# Fitting a nanobody to a DUF1433 domain-containing protein

How can a binder grip a surface where a few greasy side chains lie among many acidic ones? It must cover the hydrophobic patch while leaving nearby carboxylates either water or a polar partner. That is the problem posed by this site on a DUF1433 domain-containing protein from Bacillaceae. Every structure and binding verdict here comes from computation rather than experiment.

Target sequence: MNQQTYDDETIQKAMETAESYLKNNYKDIQSVEFDDKDFTSPMGGFLVTGKINGTAKFSVSMDNNFRVGSLGRGHGFPEEKDECKDKTCDY

Starting nanobody (VHH): QLQLVESGGGLVQAGGSMRLSCAASGSISIYFMGWHRQAPGKQRELVAAIFSRRTYYDDSVKGRFTISRDNTKNTVYLQMNSLKVEDTAVYYCARLRSLTGDALYWGQGTQVTVSS

Predicted starting complex, target first:
Amino acid sequence: MNQQTYDDETIQKAMETAESYLKNNYKDIQSVEFDDKDFTSPMGGFLVTGKINGTAKFSVSMDNNFRVGSLGRGHGFPEEKDECKDKTCDY
Amino acid sequence: QLQLVESGGGLVQAGGSMRLSCAASGSISIYFMGWHRQAPGKQRELVAAIFSRRTYYDDSVKGRFTISRDNTKNTVYLQMNSLKVEDTAVYYCARLRSLTGDALYWGQGTQVTVSS
């Protein structure tokens, strides 16, 4: 089964969206480093992974319209911004 | 827009090696990055590019040049081996539209001169 069905610009937009989501919704995001792997999902959409601030891992799932579905947070991940705790902030 | 500063150029004998560096003012991990060169009297041409796990090389440099990057240092590298007089040019680091697309912006350039 082919793993890659998206062009590079679409992959780039998924990565930009993940970074924007993290920075707009979480405190103290100083740096975002992406893993060197295929971020596409077999069922469509993206699972973008990496780490923030050199240490805390993340995984951001999103659909083909670049809407974030979930965030997996590793140990030591910064807290959500207070204004975003009840409702996801725009990204 | 990132500021891009090239370094590492200079004079080298044919057959020699040289490594160029491009320091960016911010994160480059989500960008297509690459190197163009412009020899005297010639058009600027794309030499190599990198995005994620993918690279591009012009046929004239395949096997001799290697592009890489260190996202933690916001730096792109061009390792140039087996240099030829024909490689003499100003080398520009650039953010690209795609692996083979136009440069969106570039740095000031660094001169590479290969002597016989």

Numbering is sequential along each chain, not by an antibody scheme. The site comprises a helix (target D8 to E19), a strand (V32 to F34) and a loop (D35 to F39). The nanobody meets it with two binding loops, CDR1 and CDR2. Each mutant is made from, and compared with, the working design, meaning the best so far.

## Facing the target helix

Q: Evaluate F51N in CDR2: is the predicted binder better, worse or equivalent?

A: Far worse. Binder F51 rests against target D8, I11, Q12 and M15, and with asparagine no reliable pose emerges. A small amide probably cannot replace the ring's nonpolar surface.

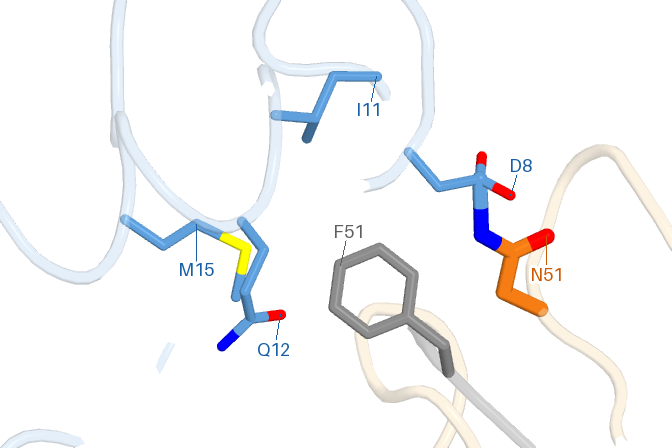
F51N is shown with the old side chain gray, the new one orange, and target D8, I11, Q12 and M15 blue. Here and below, any dashes link polar atoms that lie close in one sampled model; some don't hold up in repeat predictions, and the text doesn't count them.

Q: Is modelled binding worse or better with I30Y in CDR1?

A: Neither; it is about the same. Binder I30 contacts target M15, E16 and F34 and makes a backbone hydrogen bond to Q12. Tyrosine keeps the packing and reaches target E19, but loses that bond. The pose shifts: binder S27 and S29 gain hydrogen bonds to target E19, and binder N71 gains one to the target V32 backbone, while binder F51 leaves target D8, I11 and Q12. Gains and losses appear to cancel, and I30 stays.

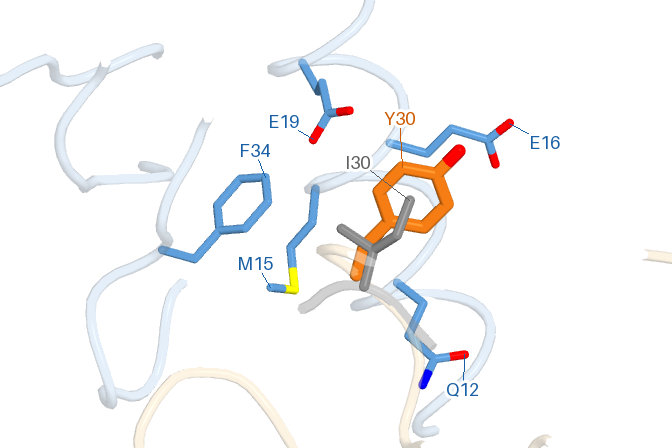
I30Y is shown with target Q12, M15, E16, E19 and F34.

Q: Is the CDR2 mutant R54N expected to bind more tightly than the working design?

A: Yes, more tightly. Arginine lies against target D8 and forms a salt bridge with it, whereas asparagine makes a hydrogen bond. A short amide may satisfy this carboxylate at less cost than immobilizing a long, flexible chain. R54N is carried forward.

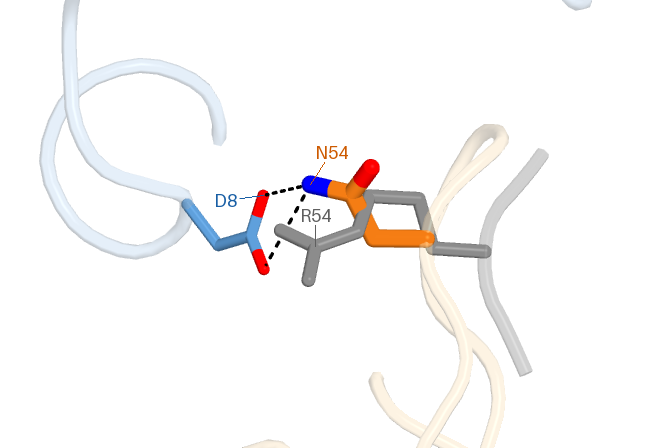
R54N is shown beside target D8.

Q: Does the F51L mutant lose predicted affinity?

A: Yes, a great deal. Leucine in place of the ring on target D8, I11, Q12 and M15 leaves the complex uncertain. Hydrophobicity alone seems insufficient here.

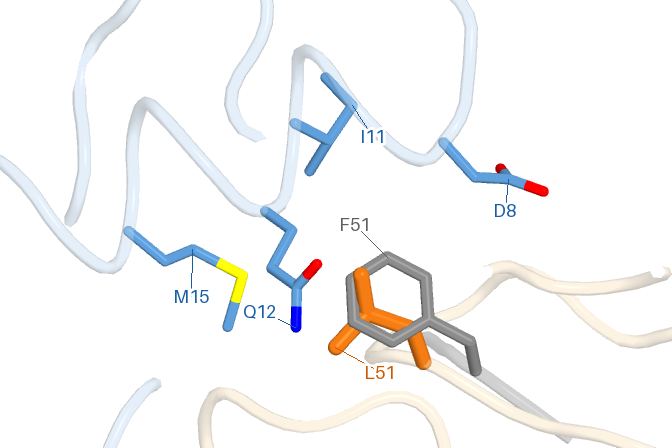
F51L is shown with target D8, I11, Q12 and M15.

## Across the strand and helix

Q: Is S29I in CDR1 predicted to strengthen or weaken binding?

A: To weaken it. In the working design, binder S29 touches target F34 and hydrogen-bonds to its backbone. Isoleucine touches target F34 and D36 but lacks the bond. Binder F51 also loses target M15, and binder framework residue R69 loses its salt bridge to target D36, suggesting that the added bulk disturbs the wider fit.

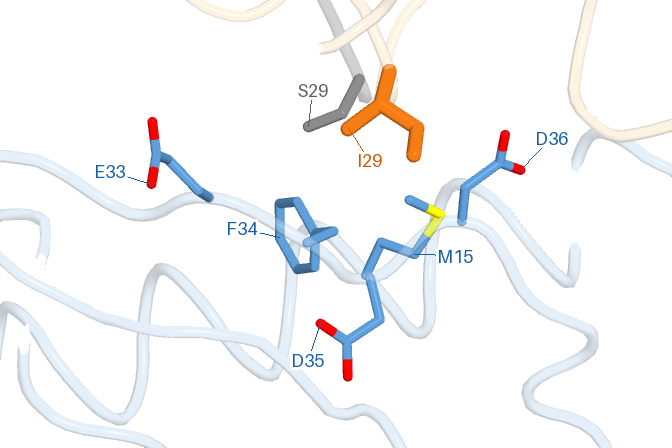
S29I is shown with target M15 and E33 to D36.

Q: Evaluate I30W: is the predicted binder better, worse or equivalent?

A: Far worse. Isoleucine fits against target M15, E16 and F34, but the tryptophan mutant has no dependable placement. Since tyrosine is tolerated, the larger double ring may exceed what a shift can accommodate.

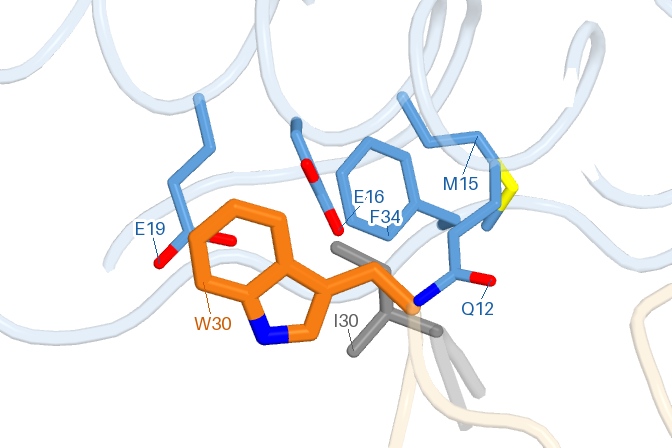
I30W is shown with target Q12, M15, E16, E19 and F34.

Q: Is computed binding worse or better with N54Y?

A: Much worse. The swap removes the amide that bonds to target D8, and no convincing complex results. A rigid ring may fit poorly where a short asparagine or flexible arginine can reach the carboxylate.

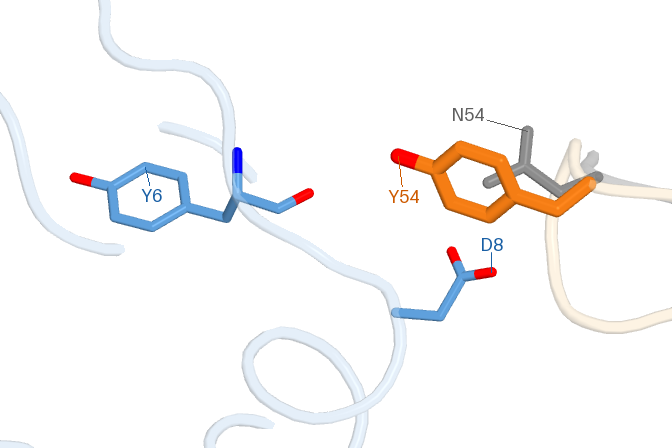
N54Y is laid onto the earlier design's pose, near target Y6 and D8.

Q: Is the F51I mutant expected to bind more tightly than the working design?

A: No, far less tightly. It cannot be placed with confidence. Isoleucine, branched near the backbone, is probably a poor substitute for a flat ring spanning target D8, I11, Q12 and M15.

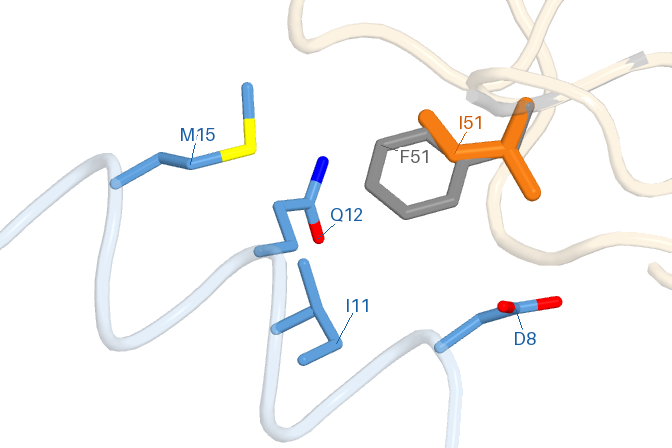
F51I is laid onto the earlier design's pose, near target D8, I11, Q12 and M15.

Q: Does the CDR1 mutant S27D lose predicted affinity?

A: Yes, severely. Binder S27 only grazes target V32 and E33, yet aspartate leaves no trustworthy pose. Such light contacts do not explain the loss, though repulsion from target E33 is plausible.

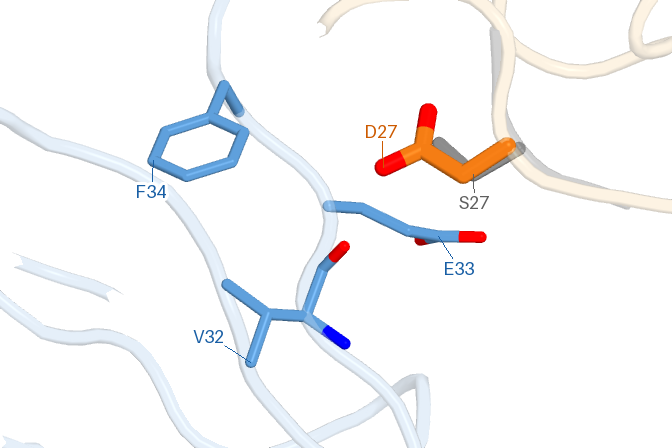
S27D is laid onto the earlier design's pose, near target V32, E33 and F34.

Q: Is Y31S in CDR1 predicted to strengthen or weaken binding?

A: To weaken it. Either residue merely brushes target Q12. Elsewhere, binder R53 gains a hydrogen bond to the target K37 backbone, but binder S29 loses its bond to target F34, and binder R69 its salt bridge to target D36. The tyrosine may help indirectly by supporting the shape of CDR1.

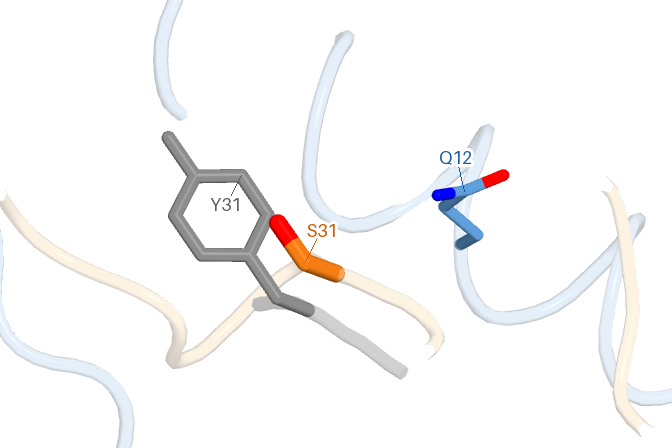
Y31S is shown beside target Q12.

Q: Evaluate S29R: is the predicted binder better, worse or equivalent?

A: Far worse. With arginine replacing the serine bonded to the target F34 backbone, the pose becomes unreliable. Fit apparently matters more here than positive charge near an acidic loop.

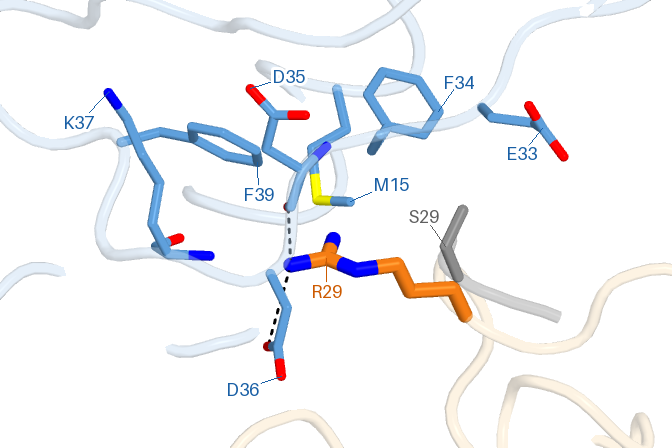
S29R is shown with target M15, E33 to K37, and F39.

Q: Is modelled binding worse or better with F32R in CDR1?

A: Much worse. Binder F32 lies against target D8, E9 and Q12, and arginine yields no credible arrangement. These polar residues also offer methylene groups, which a ring may cover better.

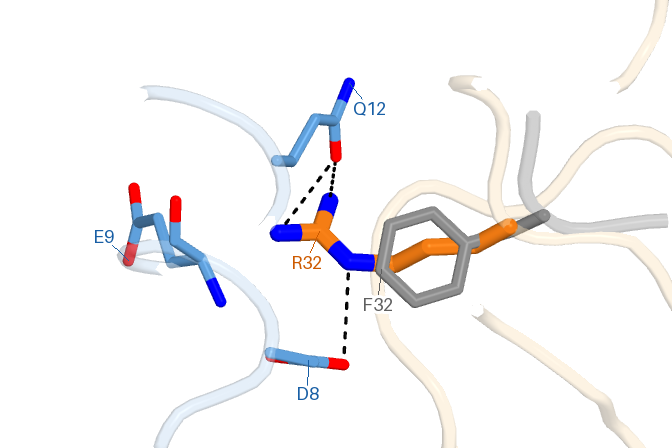
F32R is shown with target D8, E9 and Q12.

## The target loop and its neighbors

Q: Is the CDR2 mutant S52N expected to bind more tightly than the working design?

A: Yes, far more tightly. Serine hardly reaches target D36 and K37, whereas asparagine settles against D36 and hydrogen-bonds to the K37 backbone. Binder S27 also gains a bond to the target V32 backbone. The slightly longer polar side chain seems to close a gap. S52N joins R54N in the working design.

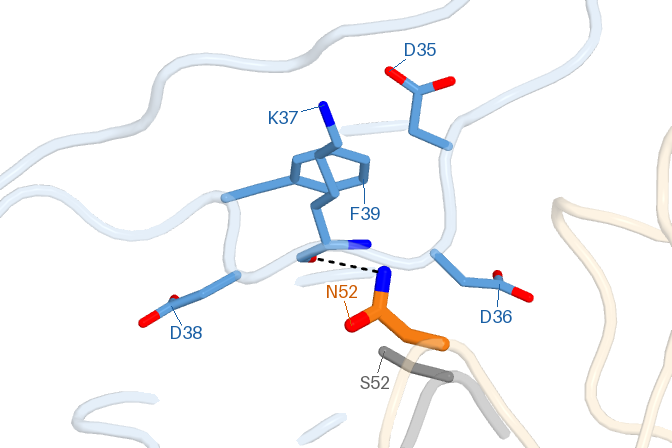
S52N is shown with target D35 to F39.

Q: Does the F51M mutant lose predicted affinity?

A: Yes, heavily. Methionine gives no well-defined complex. Though nonpolar and adaptable, it presumably lacks the broad face that phenylalanine presents to target D8, I11, Q12 and M15.

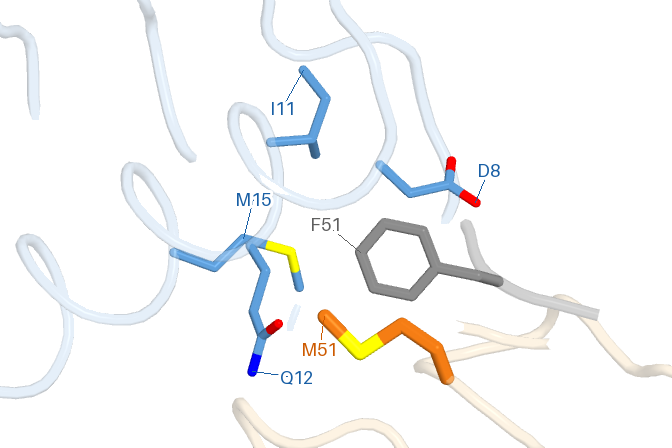
F51M is shown with target D8, I11, Q12 and M15.

Q: With binder N52 now present, is F51L predicted to strengthen or weaken binding?

A: To weaken it greatly. The pose is again uncertain, so the added loop contacts apparently cannot make up for removing the ring from the target helix.

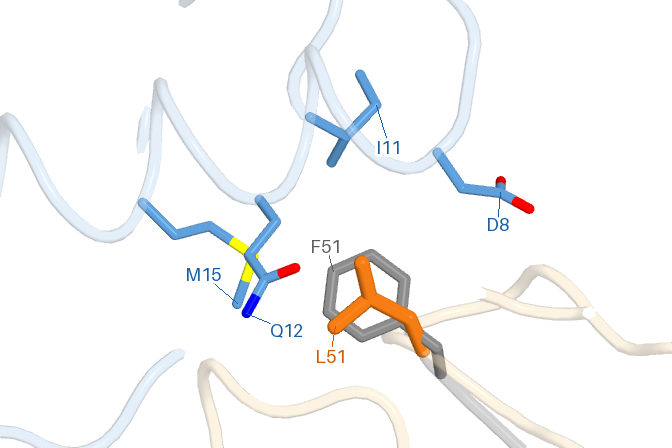
F51L is shown with target D8, I11, Q12 and M15.

Q: Evaluate S29F: is the predicted binder better, worse or equivalent?

A: Far worse. Phenylalanine contacts target M15 and F34 but gives up serine's hydrogen bond to the F34 backbone. Binder S27 also loses its bond to target V32, binder I30 its contact with target E16, and binder N52 its packing against target D36. The ring may wedge the surfaces apart.

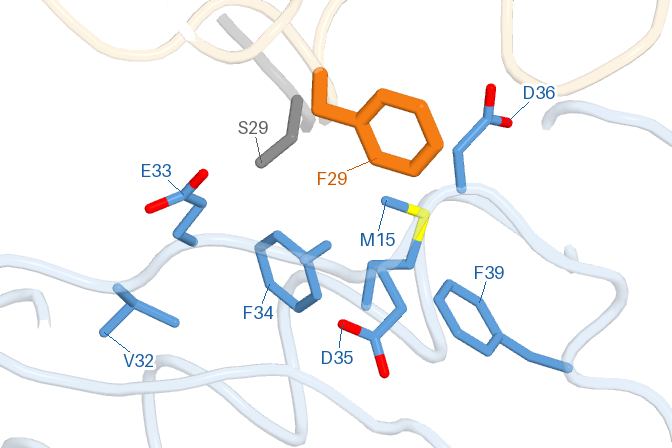
S29F is shown with target M15, V32 to D36, and F39.

Q: Is computed binding worse or better with R53L in CDR2?

A: Neither; it is about unchanged. Both side chains lie along target D36, K37 and D38. Leucine gives up a salt bridge to target D38, and binder N52 loses its packing against target D36. Packing may therefore matter more than charge at position 53. The working design keeps R53.

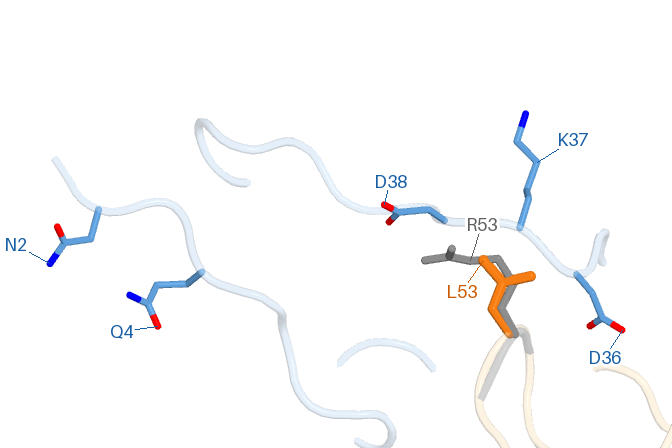
R53L is shown with target N2, Q4, D36, K37 and D38.

## The whole interface

The best design overall carries S52N and R54N. It has a confidently modelled interface and is predicted to bind far better than the starting nanobody.

Final sequence: QLQLVESGGGLVQAGGSMRLSCAASGSISIYFMGWHRQAPGKQRELVAAIFNRNTYYDDSVKGRFTISRDNTKNTVYLQMNSLKVEDTAVYYCARLRSLTGDALYWGQGTQVTVSS

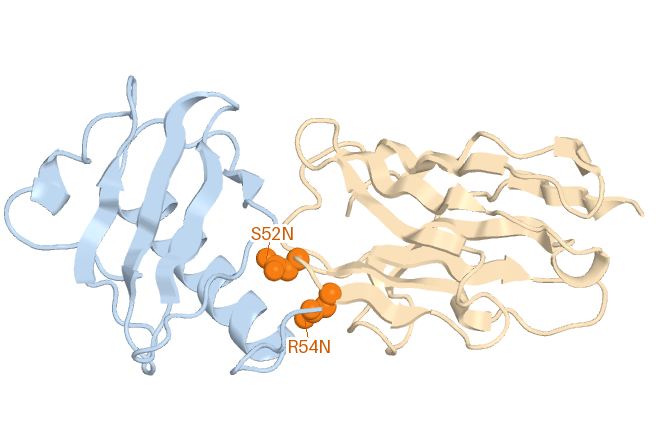
The final complex is shown with the target pale blue, the binder pale orange, and the S52N and R54N side chains as orange spheres.

Against the target helix, the predictions favor nonpolar packing from binder I30, F32 and F51. Position 51 appears to need its ring, since asparagine, leucine, isoleucine and methionine all fare far worse. Position 30 accepts isoleucine or tyrosine, and Y31 is favored over serine despite little direct contact.

Along the target strand, they favor small, neutral serines at binder 27 and 29, which bond to the backbone of target V32 and F34. The binder framework contributes too: R69, N71 and T72 between them engage target E33, F34 and D36.

In CDR2, they favor short amides, with binder N52 bonding to the target K37 backbone and binder N54 to target D8. Position 53 can cover the target loop with either arginine or leucine.

The predictions argue against bulk at binder 29, tryptophan at 30, tyrosine at 54, aspartate at 27 and arginine at 32. Acidic as this site is, they favor close fit and well-placed hydrogen bonds over simply adding positive charge.